Designing a minibinder against a Paenibacillus MarR family regulator

The target is a DNA-binding MarR family transcriptional regulator from Paenibacillus.

Target sequence: MPFYDLDASFGFLLGKAYRRMSQLLLLRFKPYNITPEQWTILCRLQGNDGISQKELAARADKDPPTTTRILDVLERKGYVRREMNAEDRRSFCVYSTPLGKELAEKLVPIEIQALQDAAGDIPYAQLELLKQLLLQIGRTAEQLHDSQVQDK

Starting binder sequence: MKDIKNMSDQELFDYAYEQASKKYKDEQDIEAFADFVMDQYQALGGKNADDKQAAFDRALDEAIEEFNR

Backbone model:
């Protein structure tokens, strides 16, 4: 009986593809001095000025401490600003600056082109199916994790 | 080997940033390295991992390998 083949594991393949895409984006974002993680936060903030840091973290699928560190960087770079939440003084509301909105607009086509290049000759219908499968797998994994943590 | 058991997440990020700054000059590369370390660390459980030291050491090793490709 052969030993377990990681190359057949979609879990292993998902992690590998993610890391390779992140490196490609890092390369293409070089003129703008932005990491893919910083881009994710800035992107999720667009159209959502005034949301809390906690809500932004959830939308970016990142833990709150990580989100805070990234926001510190983005604020230092002049792309975001924060204001204390009038209703909860222990939380902050987050806003894009005009410079941050301009940067986000420039990075969108770069992200899109990187994804298109990585997809190569994969037909559009298969890419749409892939997105649906990734969403389903992610939801199921989250539901299973949450139910097992609660059963402790 | 750095003893990180009592370090906060910010201190761990700063440590990863410092390690990257010894190898890279470009701020983007330094930030990307530190971001990667913290993402991997959190994915391994972070402060809630069964062995926080092992989780961080693993995250750092993976970042070194990824960024040396």
């Amino acid at each position: 009986m052969p030993f377990y083949d990681l190359d057949a594991s979609f879990g292993f393949l998902l992690g590998k593809a993610y890391r390779r895409m992140s490196q490609l984006l890092l390369l293409r974002f070089k003129p703008y001095n932005i990491t893919p993680e910083q881009w994710t936060i800035l992107c999720r903030l667009q159209g959502n000025d005034g949301i809390s840091q906690k809500e932004l973290a959830a939308r970016a699928d990142k833990d709150p401490p990580t989100t805070t560190r990234i926001l510190d960087v983005l604020e230092r770079k002049g792309y975001v600003r924060r204001e204390m939440n009038a209703e909860d003084r222990r939380s902050f509301c987050v806003y894009s600056t005009p410079l941050g909105k301009e940067l986000a607009e420039k990075l969108v086509p770069i992200e899109i082109q990187a994804l298109q290049d990585a997809a190569g000759d994969i037909p559009y219908a298969q890419l749409e199916l892939l997105k649906q499968l990734l969403l389903q797998i992610g939801r199921t994994a989250e539901q299973l994790h949450d139910s097992q943590v609660q059963d402790k | 080997m750095k003893d990180i058991k009592n370090m906060s997440d910010q201190e761990l990020f700063d440590y990863a940033y410092e390690q990257a700054s010894k190898k890279y000059k470009d701020e983007q590369d330094i930030e990307a390295f530190a971001d990667f370390v913290m993402d991997q660390y959190q994915a391994l459980g972070g402060k809630n991992a069964d062995d926080k030291q092992a989780a961080f050491d693993r995250a750092l090793d993976e970042a070194i390998e990824e960024f040396n490709r």

Every structure and outcome here is a computational prediction, and none has been measured in an experiment.

1. Q: What do D26K, in a binder loop, and D39Q, in helix 2, do to the starting design? A: They are predicted to be neutral, so the starting design remains the incumbent, the best so far. Binder Q39 replaces an acid lying close to target E37 and hydrogen bonds to target Y18 and E37. However, binder K26 only grazes target K30, and the salt bridges from binder D26 and D29 to that lysine are gone. The gain and loss may cancel.

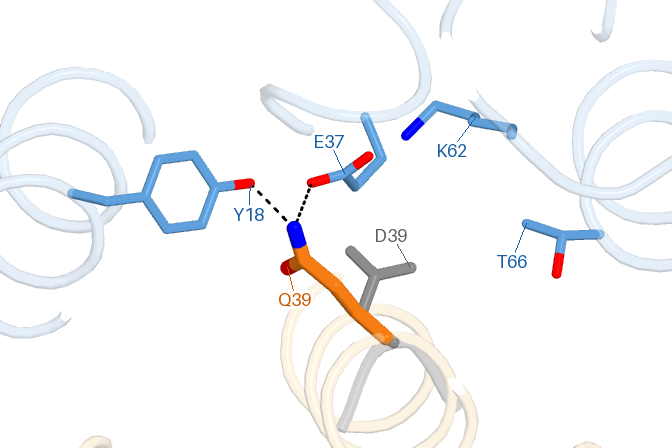
Binder change D39Q with target Y18, E37, K62 and T66, showing the old side chain in gray, the new one in orange and target residues in blue. Dashes in these pictures mark polar contacts in a single prediction; the text goes by what most predictions agree on, which may be fewer bonds.

2. Q: How does the binder fare with Q28N and Q40F, both in helix 2? A: It is predicted to bind worse, and the incumbent stays. Binder Q28 hydrogen bonds to the backbone of target L26, F29 and I34 and rests against target L26, K30 and N33, while binder Q40 has no steady partner. The variant cannot be placed reliably, so its contacts are unknown. Asparagine, a carbon shorter, may fail to reach that backbone.

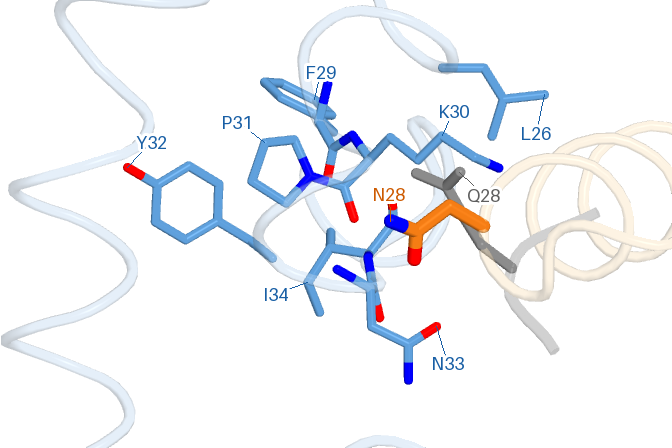
Binder change Q28N, overlaid on the incumbent's pose, with target L26, F29, K30, N33 and I34.

3. Q: What if Q28N comes with its helix 2 neighbour E27R? A: This pair is predicted to be damaging and is dropped. Binder E27 hydrogen bonds to target N33, so both changes alter side chains that hold the same target loop. No dependable pose emerges, and either change could be responsible.

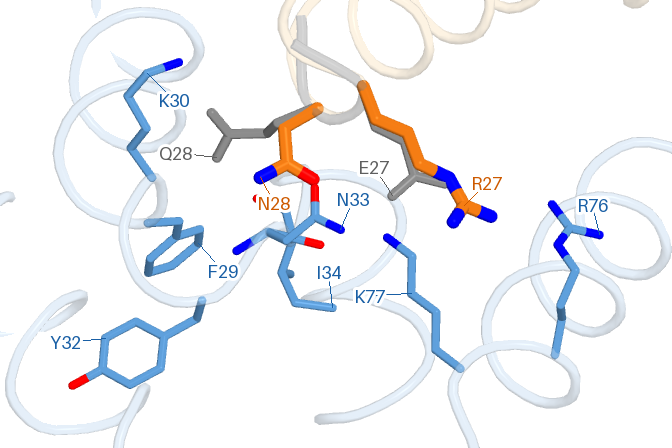
Binder changes Q28N and E27R, overlaid on the incumbent's pose, with target K30, N33, I34, R76 and K77.

4. Q: What happens when Q28N is paired with K2S, in the loop at the binder's N-terminus? A: The predicted effect is deleterious, and the incumbent stands. The variant's placement is again uncertain. Binder K2 has no steady contact to lose, which points to the shortened side chain at position 28, although Q28N has not been tried alone.

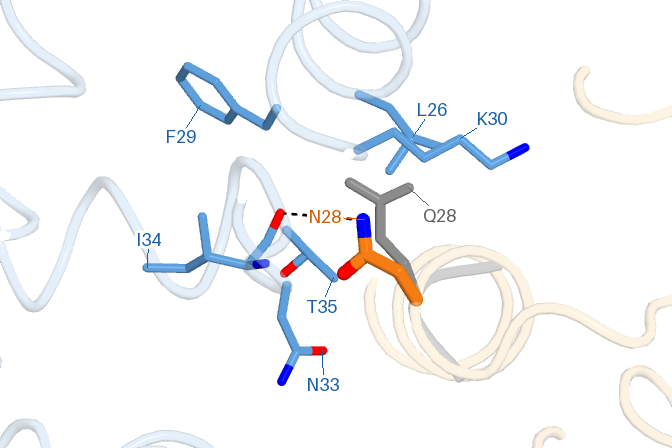
Binder change Q28N with target L26, F29, K30, N33, I34 and T35.

5. Q: What comes of adjacent tyrosines in helix 2, E27Y and Q28Y? A: The variant is predicted to bind worse and is set aside. Binder E27 and Q28 both engage the target loop around N33, but without a trustworthy pose we cannot see what the rings do there. The cost could come from either tyrosine or from having them side by side.

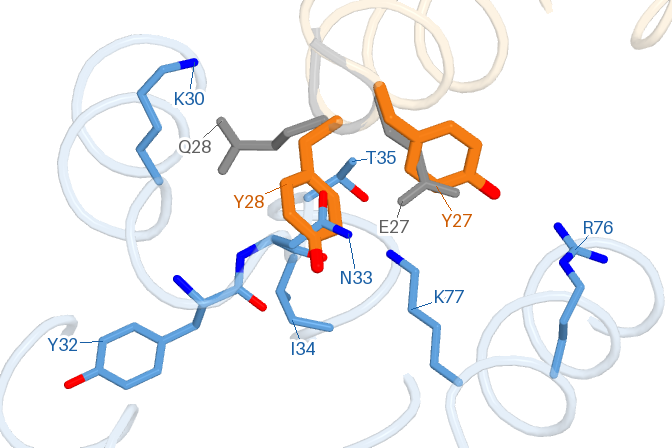
Binder changes Q28Y and E27Y, overlaid on the incumbent's pose, with target K30, N33, I34 and T35.

6. Q: How do D29Q and A32L, further along helix 2, turn out? A: They are predicted to be damaging, and neither is kept. In the incumbent, binder D29 forms a salt bridge with target K30, and binder A32 sits against target L26. The variant has no well-defined position. Leucine may be too bulky where alanine fits, though this round cannot separate that from the lost charge.

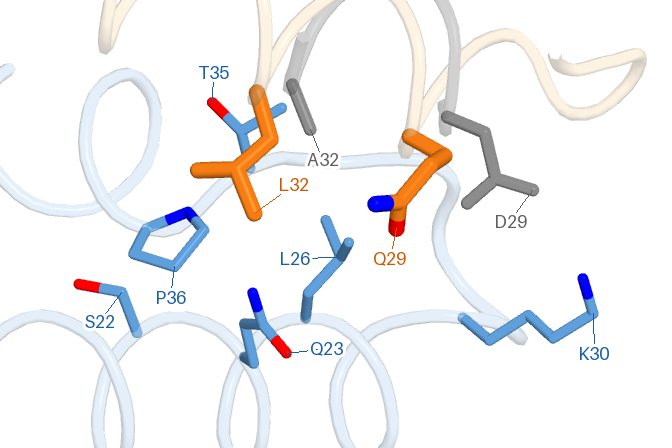
Binder changes A32L and D29Q with target S22, L26, K30 and T35.

7. Q: What is the effect of E31P in helix 2 with E66D in helix 3? A: Binding is predicted to be worse, leaving the incumbent in place. Binder E31 hydrogen bonds to target Q38 and pairs with target K77, while binder E66 lies along target R19 and Q23 and pairs with target R20. The new contacts cannot be assigned. Proline removes a charge and may distort the helix, and aspartate keeps its charge but has less reach.

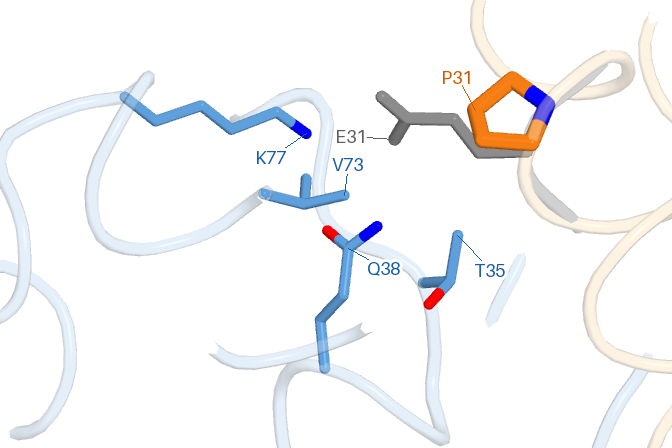
Binder change E31P, overlaid on the incumbent's pose, with target T35, Q38, V73 and K77.

8. Q: What about Q42K in helix 2 and E62L in helix 3? A: The pair is predicted to be advantageous, and both changes enter the incumbent. Binder Q42 simply leans on target D63, whereas K42 keeps that contact, adds a salt bridge to it and hydrogen bonds to target T66. Binder position 62 has no steady contact before or after the change. The new charge pair is therefore the likelier explanation, though it is not isolated.

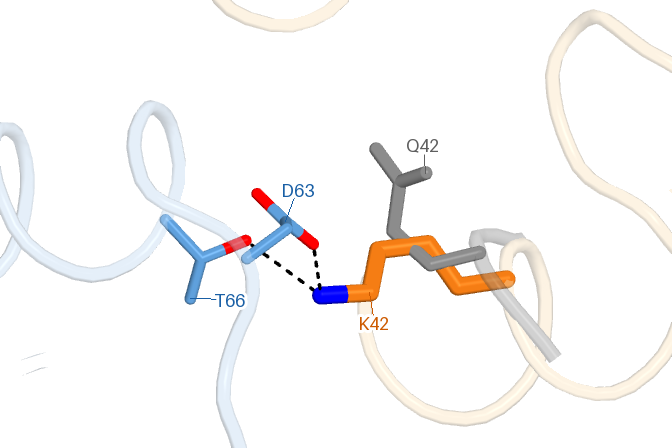
Binder change Q42K with target D63 and T66.

9. Q: How does this incumbent respond to E31K and F36L in helix 2? A: It is predicted to bind far worse, so both are discarded. Binder E31 now forms salt bridges with target R76 and K77 alongside its hydrogen bond to target Q38, and binder F36 lies against target R19. The variant cannot be positioned with confidence. A lysine facing those basic residues would plausibly be repelled, and the leucine may also contribute.

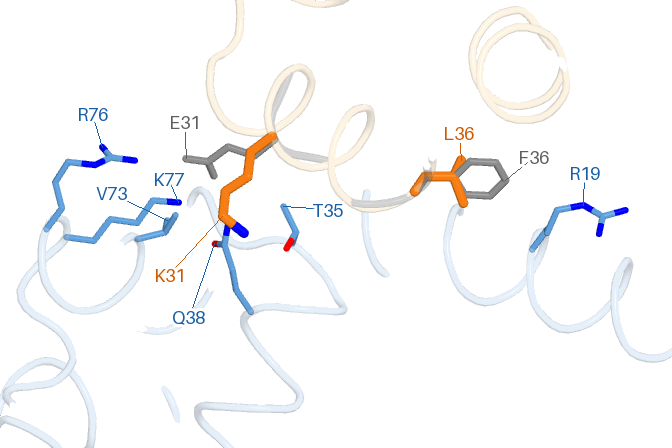
Binder changes E31K and F36L, overlaid on the incumbent's pose, with target R19, Q38, R76 and K77.

10. Q: Where do F36Q and D39S, both in helix 2, lead? A: They are predicted to be beneficial and are carried forward. Binder position 36 exchanges its contact with target R19 for a hydrogen bond to target Q23. Binder D39 hydrogen bonds to target Y18 but sits near the like charge of target E37, whereas S39 only brushes them. Relieving that repulsion may help, although round 1 also removes the acid, with a different companion change and no net gain.

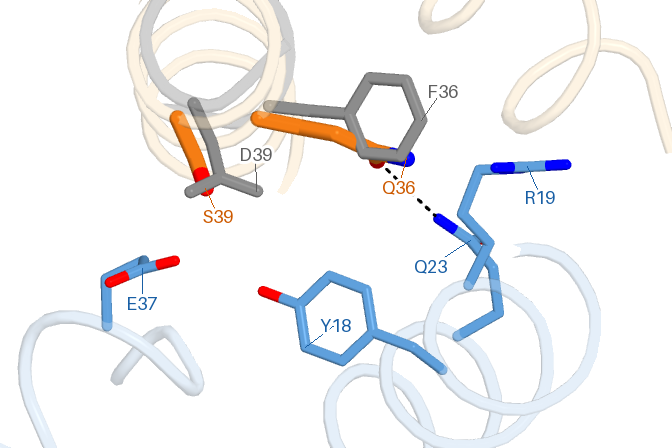
Binder changes D39S and F36Q with target Y18, R19, Q23 and E37.

11. Q: What follows from F13H in helix 1 and F67Y in helix 3? A: The changes are predicted to be strongly deleterious, and both phenylalanines stay. Binder position 13 still touches target R69, position 67 still touches target Q23 and L26, and binder K42 gains packing against target D63. These contacts do not explain the large drop.

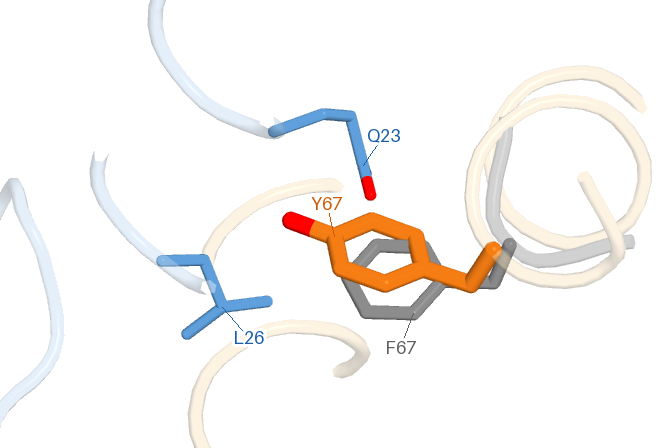
Binder change F67Y with target Q23 and L26.

12. Q: How do Q40A in helix 2 and E66R in helix 3 compare with the incumbent? A: They are predicted to be damaging and are not retained. Binder A40 gives up only a faint contact with target R19. Binder E66, however, forms salt bridges with target R19 and R20, and R66 instead sets a positive charge against R19, a likely source of repulsion. Binder positions 36, 66 and 67 also lose contacts with target Q23, and binder A32 leaves target T35.

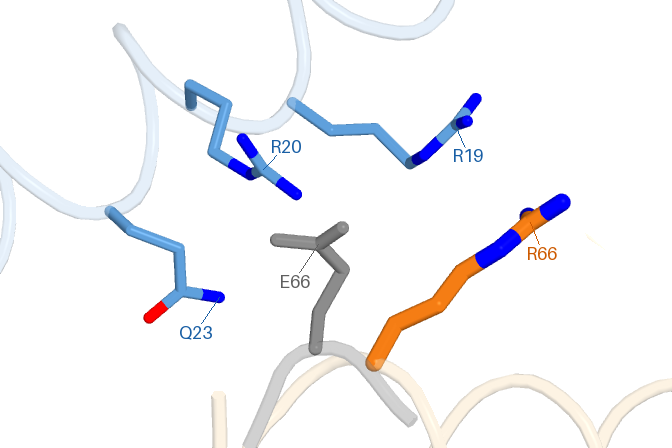
Binder change E66R with target R19, R20 and Q23.

13. Q: What do D29I and Q40E in helix 2 bring? A: This variant is predicted to bind better and becomes the incumbent. Binder E40 turns a glancing contact with target R19 into a salt bridge. Binder I29 has no steady contact, so the bridge from D29 to target K30 disappears, as does the hydrogen bond from binder Q36 to target Q23. An acid beside R19 may outweigh those losses, though the changes are only tested together.

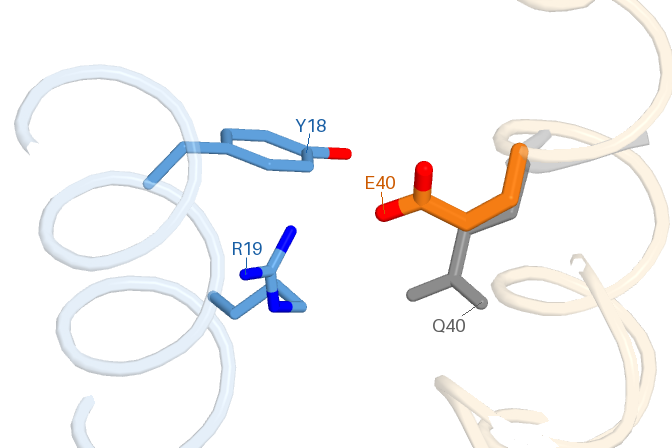
Binder change Q40E with target Y18 and R19.

14. Q: What does Q28N do in this background, alongside E66Y in helix 3? A: The combination is predicted to be severely damaging, and the incumbent holds. The modelled complex is too uncertain to read. Asparagine may again fall short of the backbone at target L26, F29 and I34, while tyrosine lacks the charge with which binder E66 pairs with target R20.

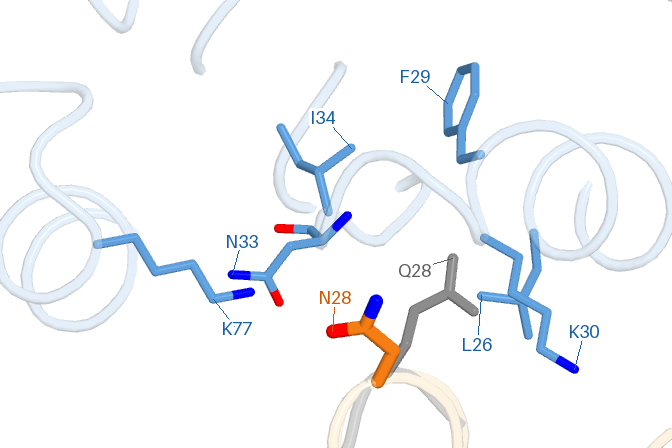
Binder change Q28N with target L26, F29, K30, N33 and I34.

15. Q: What results from D35Q and E40W in helix 2? A: Predicted binding is far worse, so neither is adopted. Binder Q35 keeps the hydrogen bond to target T35 and the contact with target E37, but loses the salt bridge to target R69. Binder W40 rests on target R19 without pairing with its charge. Binder E66 also loses its bridge to target R20 and its contact with target Q23, and binder Q28 its bond to the target F29 backbone. Neutral contacts seem a poor substitute for these charge pairs.

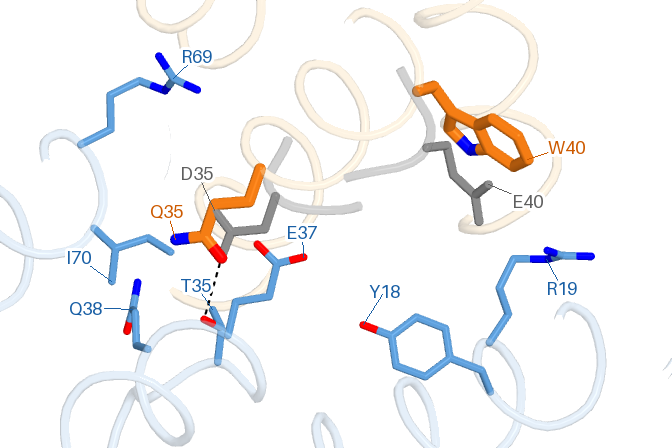
Binder changes D35Q and E40W with target R19, T35, E37 and R69.

16. Q: How does the binder fare with Q28Y in helix 2 and K47E in a loop? A: The pair is predicted to be advantageous, and both are kept. Binder Y28 retains hydrogen bonds to the backbone of target L26 and I34, drops the one to target F29, and extends its packing to target I34 and T35. Binder E31 and E40 gain packing against target T35 and R19 respectively, while binder E27 loses its bond to target N33 and binder A32 its contact with T35. Binder position 47 has no steady contact either way, so the ring's broader fit is a plausible cause, though the charge reversal may matter. Round 5 has the same Q28Y with E27Y on an earlier design, suggesting that context counts.

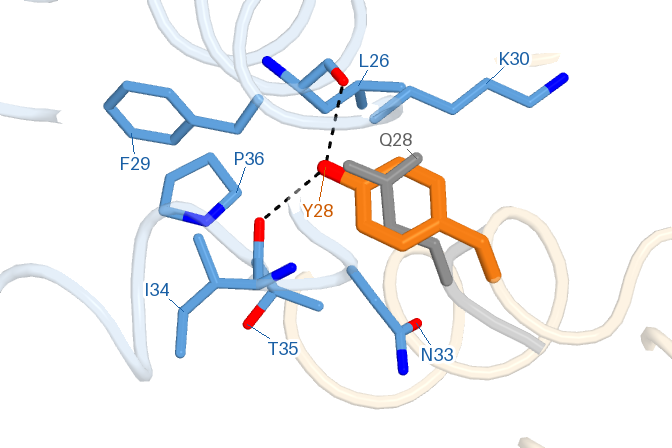
Binder change Q28Y with target L26, F29, K30, N33, I34 and T35.

The incumbent after round 16 is the best design overall. It carries Q28Y, D29I, F36Q, D39S, Q40E, Q42K, K47E and E62L, and is predicted to bind far better than the start, with a confidently modelled interface.

Final binder sequence: MKDIKNMSDQELFDYAYEQASKKYKDEYIIEAFADQVMSEYKALGGENADDKQAAFDRALDLAIEEFNR

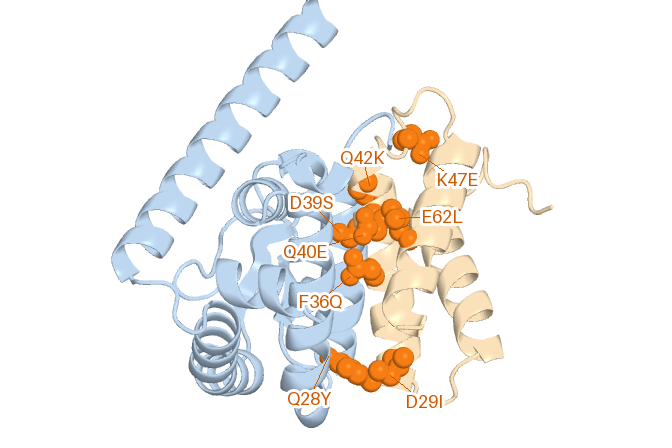
The whole final complex, with the target in pale blue, the binder in pale orange and side chains that differ from the start as orange spheres.

For this target, the predictions favor an interface carried mainly by binder helix 2, with acids facing the target's basic residues. Binder E31 pairs with target K77, D35 with target R69 and E40 with target R19, supported by binder D26 at target K30 and E66 at target R20. Beside the target's acids, they favor a lysine at binder position 42, facing target D63, and a small neutral serine at 39, which lies near target E37 and hydrogen bonds to target Y18 in the final model.

Binder position 28 appears to need a side chain long enough to hydrogen bond to the backbone of target L26 and I34, such as glutamine or, in the final context, tyrosine. Nonpolar packing comes from binder A32 and F67 at target L26, F13 and M38 at target R69, and, in the final model, L62 at target R19.

The predictions disfavor asparagine at binder position 28, replacing the acids at 31, 35, 40 or 66, and the pairs E27Y with Q28Y, D29Q with A32L, and F13H with F67Y. Because every round makes two changes, each preference at a single position remains an inference.